A methionine at the very start of the chain marks the edge of the site on Hcp, the tube protein of the type VI secretion system of Gammaproteobacteria. The site consists of β-strands and neighboring loops, and the binder is a 71-residue, two-helix miniprotein. Every structure and every effect on binding described here comes from computation, not experiment.

Target sequence: MSMYINYQGIKGEANAKGHEDWIDVLSLDWGVSRAINSTTGTRQNREATSPNISEVTFTKLTDDSTPYLFREACTQGGKEVKIHLTKTADNLENYLEYTLTDCIVSNYMVSTDGERPIETISLSFTKIELRYTPHDNTGKAVSPISQIYNISKATME

Starting binder: NRLIRRLQRKLFRVLRAYRQLRRAARRAARQGNSPLHRQRRRMNRRMLAALRRYIRFLRREIRRAKRRANQ

In silico complex, binder last:
């Protein structure tokens, strides 16, 4: 499995077929949680808060994208970000895709020890699409399944 | 084996990144306790954990590829 990021208008150094000029990602982290309250001043129902969707955080080595991601962290916003997870390291086929809408770089952190720096980047966004592509017993891709959550509106789309 | 070599090169890059970030995290732990210092420490812990998981995954995939090459 490999991970790649396409940040709108920004080129990285990936050279894998199907992901040329994407950002080569070393780690990725995000999640969703809801508080569930089964006793309340309300009438009868278990209550759930709106989901809390974390920022997406990833790491990369310094590459051609670095100056532009720094600029994004300082002044920019409103970009689309696509994240692809591939089935194997040499497979062109995505099995999981995230599309983040209206992204802001909320954190940009650099770590270096005299070698190629490691950058840690957090993304805030207003909408996330999760797209999963199943494969059948022959390894053929089947129709993908997508779900979209709009954080600004607090609703599925 | 081309797949095994590709996986080993990726593991090497991820291991270097992990070791470097771990050293940086140790240095940051000795710094003060401002909001920025606390944010950096939280972020370092999250990403070190993610890198450890990826290293374990890559090691498993290399073992699987080696077993298949021996069959």
């Amino acid at each position: 499995m490999s991970m790649y990021i396409n940040y709108q208008g920004i080129k990285g150094e990936a050279n894998a077929k199907g992901h040329e000029d994407w950002i080569d990602v070393l780690s990725l982290d995000w999640g969703v949680s809801r508080a569930i309250n089964s006793t309340t001043g309300t009438r009868q129902n278990r209550e759930a808060t709106s989901p809390n969707i974390s920022e997406v955080t990833f790491t990369k080595l310094t590459d051609d994208s670095t100056p532009y991601l720094f600029r994004e962290a300082c002044t920019q916003g409103g970009k689309e970000v696509k994240i692809h997870l591939t089935k194997t390291a040499d497979n062109l086929e995505n099995y999981l895709e995230y599309t983040l809408t209206d992204c802001i770089v909320s954190n940009y952190m650099v770590s270096t020890d005299g070698e190629r720096p490691i950058e840690t980047i957090s993304l805030s966004f207003t909408k996330i699409e999760l797209r999963y592509t199943p494969h059948d017993n022959t390894g053929k891709a089947v129709s993908p399944i997508s779900q979209i959550y709009n954080i600004s509106k607090a609703t599925m789309e | 084996n081309r797949l095994i070599r590709r996986l080993q090169r990726k593991l090497f890059r991820v291991l270097r990144a992990y070791r470097q970030l771990r050293r940086a995290a140790r240095r940051a732990a000795r710094q003060g306790n401002s909001p920025l210092h606390r944010q950096r420490r939280r972020m370092n812990r999250r990403m070190l954990a993610a890198l450890r998981r990826y290293i374990r995954f890559l090691r498993r995939e290399i073992r699987r590829a080696k077993r298949r090459a021996n069959q």

Each mutant carries one binder substitution and is compared with the reference, the leading design at that point.

## Mutant Y54R

Per the model, Y54R moves binding upward from the starting design. On helix 2, Tyr54 hydrogen-bonds to the backbone of target Met1 and rests against Met3 and Leu26. Arginine keeps the Met1 and Met3 contacts and also bonds to the backbone of target Val25 and Leu26. Its multiple donors probably suit this exposed backbone, outweighing a lost salt bridge between binder Arg6 and target Asp90. This mutant becomes the reference.

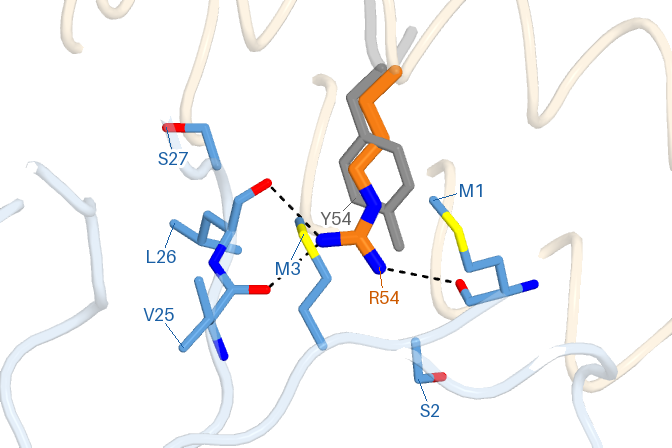
Y54R beside target Met1, Met3, Val25 and Leu26, with the old side chain gray, the new one orange and target residues blue. Here and below, any dashes link polar atoms that lie close in one sampled model; the text goes by what most predictions agree on, which may be fewer bonds.

## Mutant F57N

F57N has a predicted affinity similar to that of the reference. Phe57 on helix 2 lies against target Met1, whereas asparagine finds no lasting partner. New contacts from binder Arg13 to target Leu61 and from binder Glu61 to the Met1 backbone may compensate. Phe57 stays.

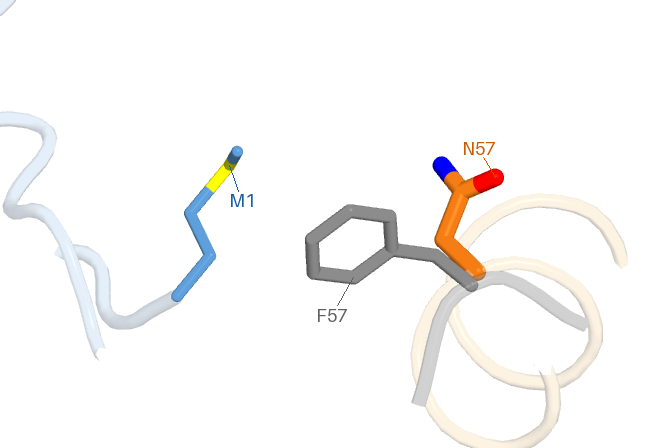
F57N near target Met1.

## Mutant A24I

With A24I, computed binding comes out stronger. Ala24 on helix 1 hardly reaches target Ser111, but isoleucine fits against Ser111, Thr112 and Asp113, apparently filling spare room. Binder Gln20 gains backbone hydrogen bonds to target Asp113 and Glu115, although binder Arg27 loses its bond to Thr112. The substitution is carried forward.

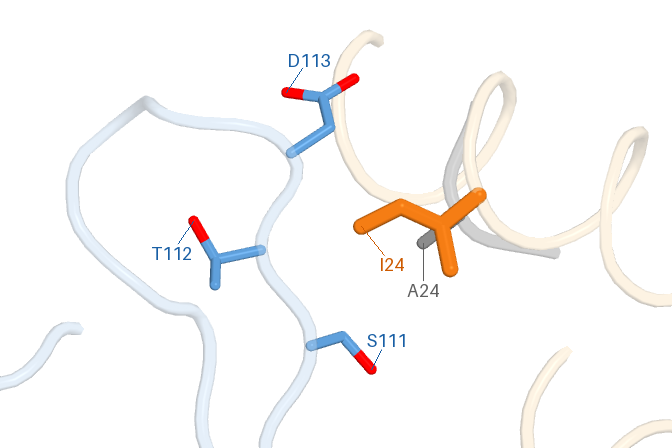
A24I beside target Ser111, Thr112 and Asp113.

## Mutant A17E

In the model, A17E strongly disfavors complex formation. Ala17 on helix 1 sits against target Ile118, and with glutamate no reliable binding arrangement emerges. A larger, charged side chain probably cannot be accommodated against this nonpolar surface. Alanine is retained.

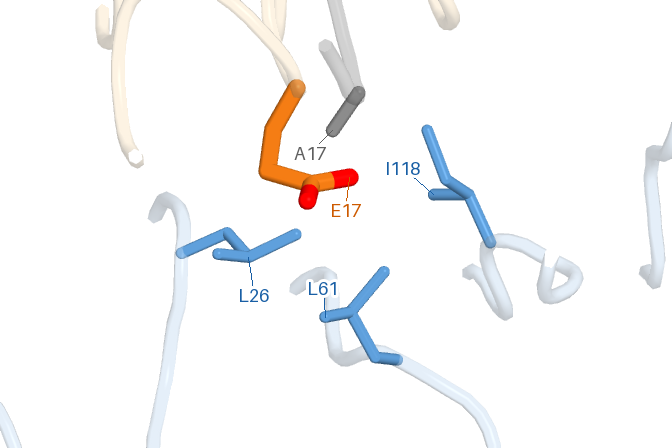
A17E near target Leu26, Leu61 and Ile118.

## Mutant Q39F

The Q39F form is predicted to grip the target more tightly. Gln39 on helix 2 only grazes target Asn107, while phenylalanine settles against it, plausibly because the flat ring covers more surface. Binder Met47 also regains a contact with target Ser27 that lapsed with A24I. Phe39 joins the reference.

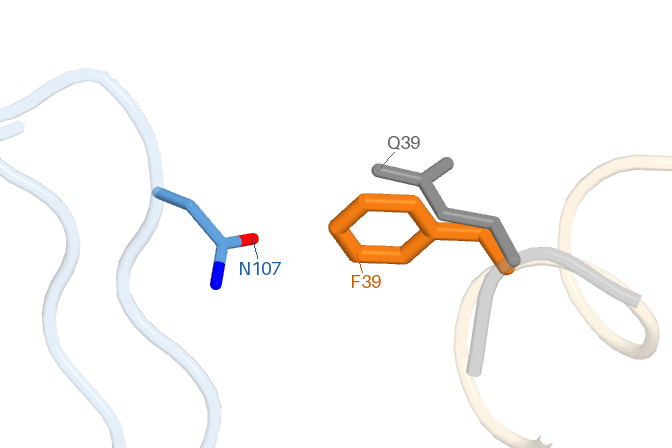
Q39F beside target Asn107.

## Mutant M47A

M47A is about neutral for predicted binding. Met47 on helix 2 spans target Ser27, Thr57, Phe58 and Thr59. Alanine merely brushes this area, and binder Met43 loses touch with target Thr120. The contacts do not explain why so much can be shed without penalty. The reference is unchanged.

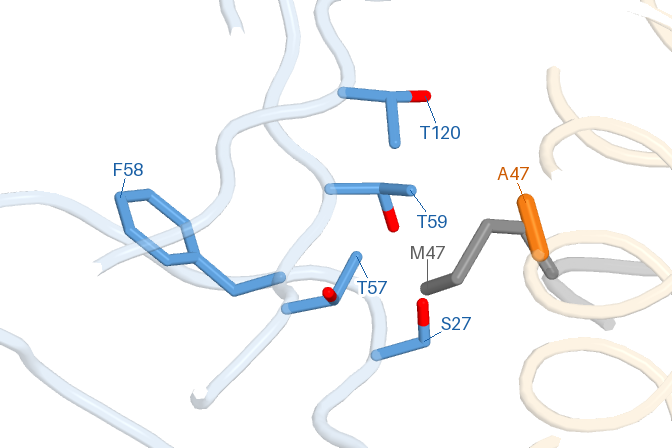
M47A over target Ser27, Thr57, Phe58, Thr59 and Thr120.

## Mutant L3I

Modelled binding after L3I moves neither up nor down. Leu3, near the start of helix 1, skims target Ala89, and isoleucine makes no persistent contact. There seems to be little to lose here, and leucine remains.

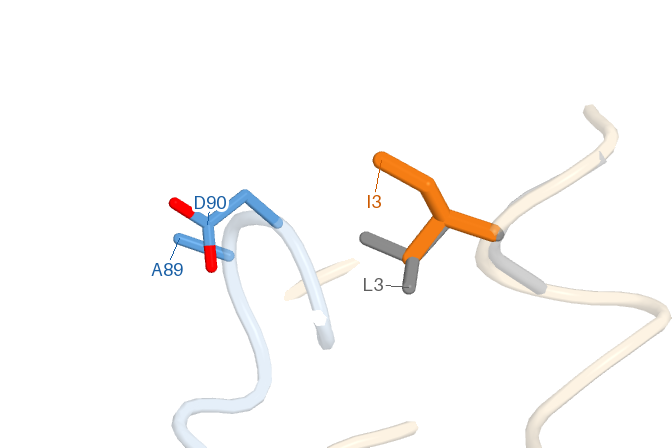
L3I near target Ala89 and Asp90.

## Mutant R27E

Computed affinity for R27E is similar to that of the reference. Arg27 on helix 1 forms a salt bridge with target Asp113, and glutamate leaves the position without a steady partner. Tolerance of a charge reversal suggests that this bridge contributes little. The substitution is not adopted.

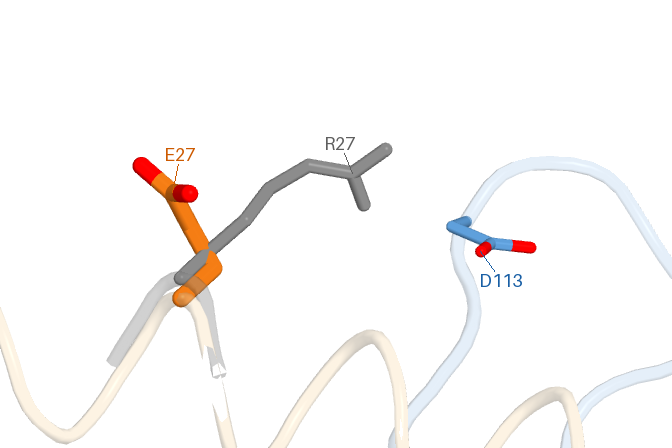
R27E near target Asp113.

## Mutant R40D

With R40D, predicted binding comes out weaker. Arg40 on helix 2 lies along target Met109 and hydrogen-bonds to Ser111 and the Val110 backbone. Aspartate, short and lacking donors, keeps only a faint contact with Met109, and binder Met47 loses target Ser27 and Phe58. The position appears to need arginine's reach and hydrogen bonding, and Arg40 is kept.

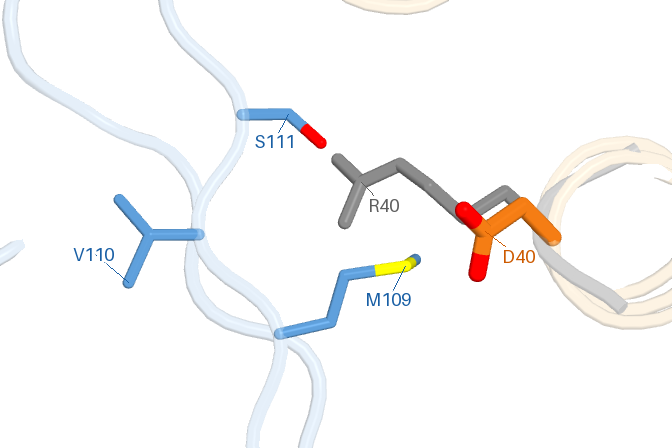
R40D beside target Met109, Val110 and Ser111.

## Mutant L51I

Relative to the reference, L51I seems to disfavor the modelled complex. Leu51 on helix 2 nestles against target Leu26 and Ser27, whereas isoleucine only grazes Ser27 and Thr59. Binder Arg40, Arg53 and Arg54 also lose polar links to target Val110, Asp29 and Met1, respectively. Branching closer to the backbone may alter how the helix seats. Leucine stays.

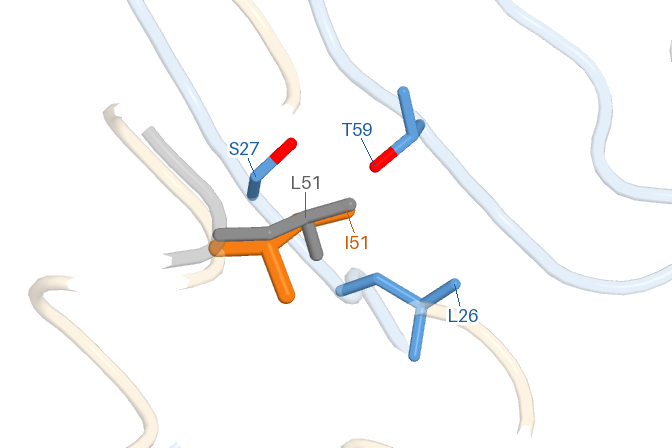
L51I beside target Leu26, Ser27 and Thr59.

## Mutant R23L

The R23L form is expected to hold the target far less tightly. Arg23 on helix 1 makes salt bridges with target Asp113 and Glu115. Leucine cannot pair with either and scarcely meets Asp113, while binder Gln20 loses hydrogen bonds to Thr112 and the Asp113 backbone. Arginine probably helps hold this acidic loop against the helix, and it is retained.

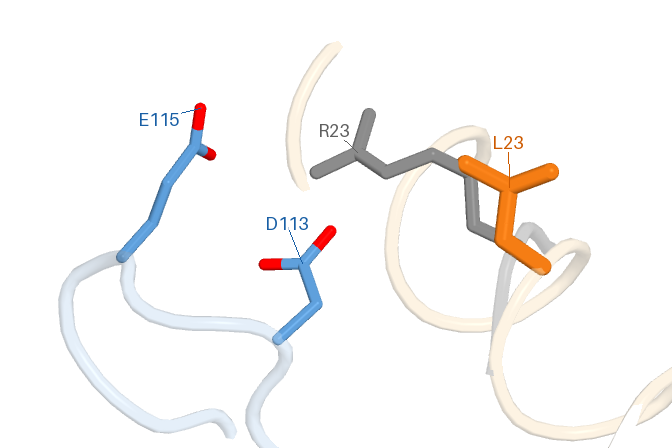
R23L beside target Asp113 and Glu115.

## Mutant I24L

I24L hinders predicted binding. Leucine meets the same target residues as isoleucine, namely Ser111, Thr112 and Asp113, but binder Gln20 loses its contact and backbone hydrogen bond with target Glu115. The shape of isoleucine may position the loop better for Gln20. Ile24 remains.

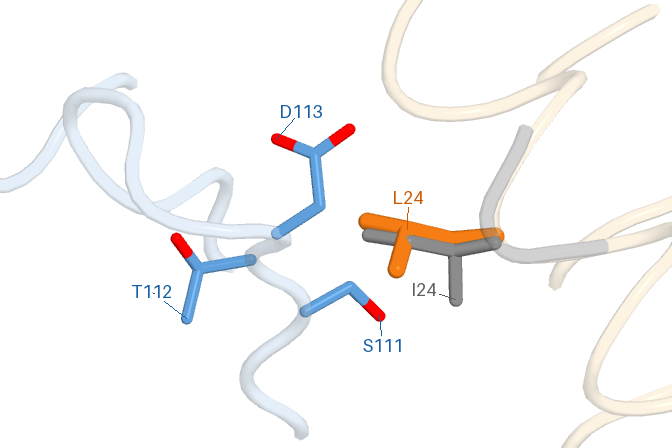
I24L beside target Ser111, Thr112 and Asp113.

## Mutant R13K

Per the model, binding rises with R13K. Arg13 on helix 1 pairs with target Asp24 and leans on Leu61. Lysine preserves both interactions, adding a salt bridge with target Glu13 and a contact with Leu26. Its slimmer tip may fit better between the acids while its carbon chain lies along the leucines. Lys13 enters the reference.

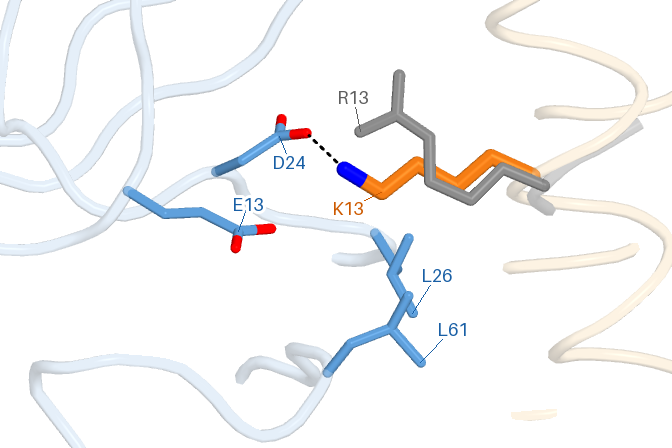
R13K among target Glu13, Asp24, Leu26 and Leu61.

## Mutant N70A

N70A leaves computed affinity about the same. Neither asparagine nor alanine engages the target from this end of helix 2. Contacts appear elsewhere, from binder Arg16 to target Glu115 and from binder Arg46 to target Thr57, without evident benefit. Asn70 stays.

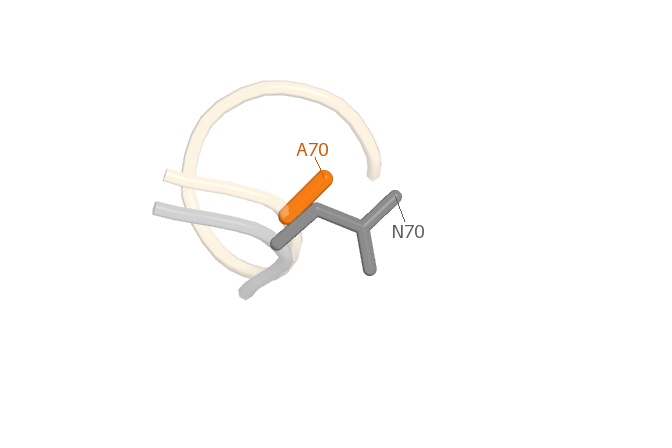
N70A, with no target residue close enough to be drawn.

## Mutant M43S

With M43S, modelled binding is weaker than for the reference. Met43 on helix 2 covers target Met109 and Thr120. Serine hardly reaches either, and binder Met47 loses target Phe58. A small polar side chain probably leaves this patch underfilled, so methionine is kept.

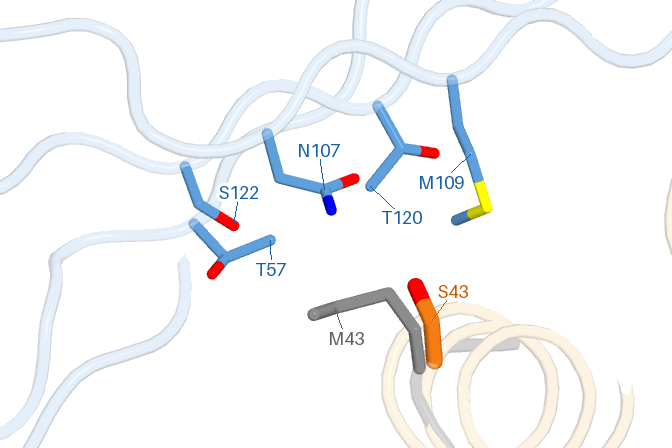
M43S over target Thr57, Met109 and Thr120.

## Mutant L21E

L21E is predicted to disfavor complex formation sharply. Leu21 on helix 1 has only slight contact with target Ser111 and Ile118, yet glutamate yields no dependable model of the complex. Those light contacts alone do not explain the loss. A charge near Ile118 may be costly, or leucine may support the binder's own fold. Leu21 is retained.

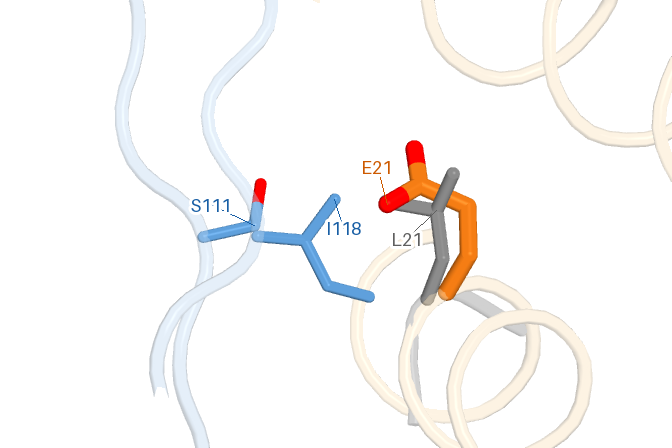
L21E near target Ser111 and Ile118.

## Mutant M47S

The M47S form is predicted to bind about as tightly as the reference. Like alanine, serine trades methionine's broad contact for a light touch on target Ser27, Thr59 and Thr120, and binder Met43 again loses Thr120. Together, these mutants suggest that bulk at position 47 is dispensable. The reference is unchanged.

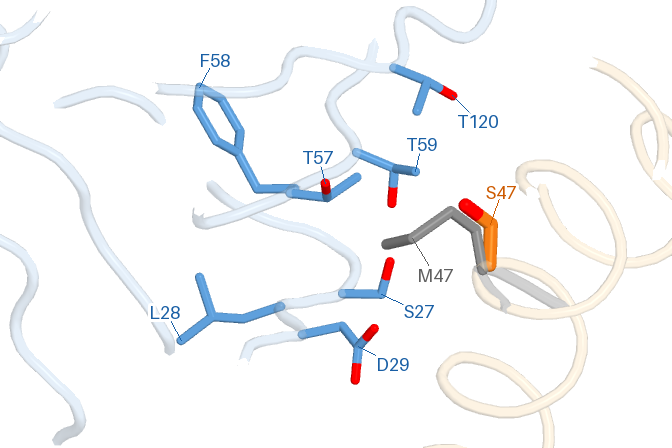
M47S over target Ser27, Thr57, Phe58, Thr59 and Thr120.

## Final design and preferences of the site

The best design combines Y54R, A24I, Q39F and R13K. Its predicted binding is far stronger than that of the starting binder, and its interface is modelled with confidence.

Final binder: NRLIRRLQRKLFKVLRAYRQLRRIARRAARQGNSPLHRFRRRMNRRMLAALRRRIRFLRREIRRAKRRANQ

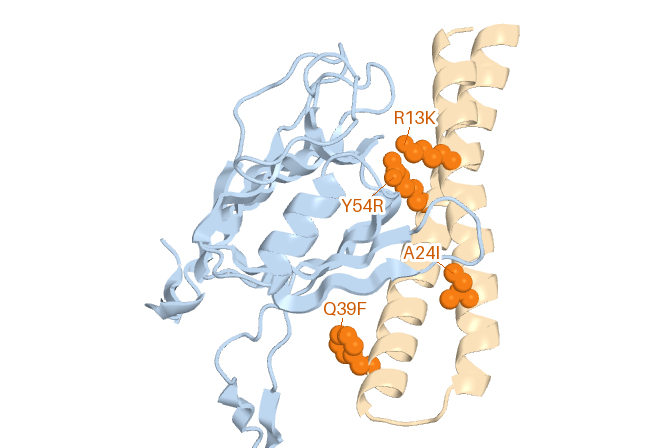
The final complex, with the target pale blue, the binder pale orange and side chains that differ from the start as orange spheres.

On helix 1, the predictions favor arginine at 23 and isoleucine at 24 against the target loop from Thr112 to Glu115, where binder Gln20 also hydrogen-bonds. They favor lysine at 13, between target Glu13 and Asp24, and keeping the nonpolar Ala17 and Leu21 near target Ile118.

On helix 2, they favor arginine at 40 and 54, where it can bond to target backbone. They also favor phenylalanine at 39 against target Asn107, methionine at 43 over target Met109 and Thr120, and leucine at 51 against target Leu26 and Ser27. Binder positions 3, 27, 47, 57 and 70 tolerate the replacements tried.

The largest predicted losses come from glutamate at 17 or 21 and from leucine at 23. The predictions also argue against aspartate at 40, serine at 43, and interchanging leucine and isoleucine at 24 or 51, where shape appears to matter as well as hydrophobicity.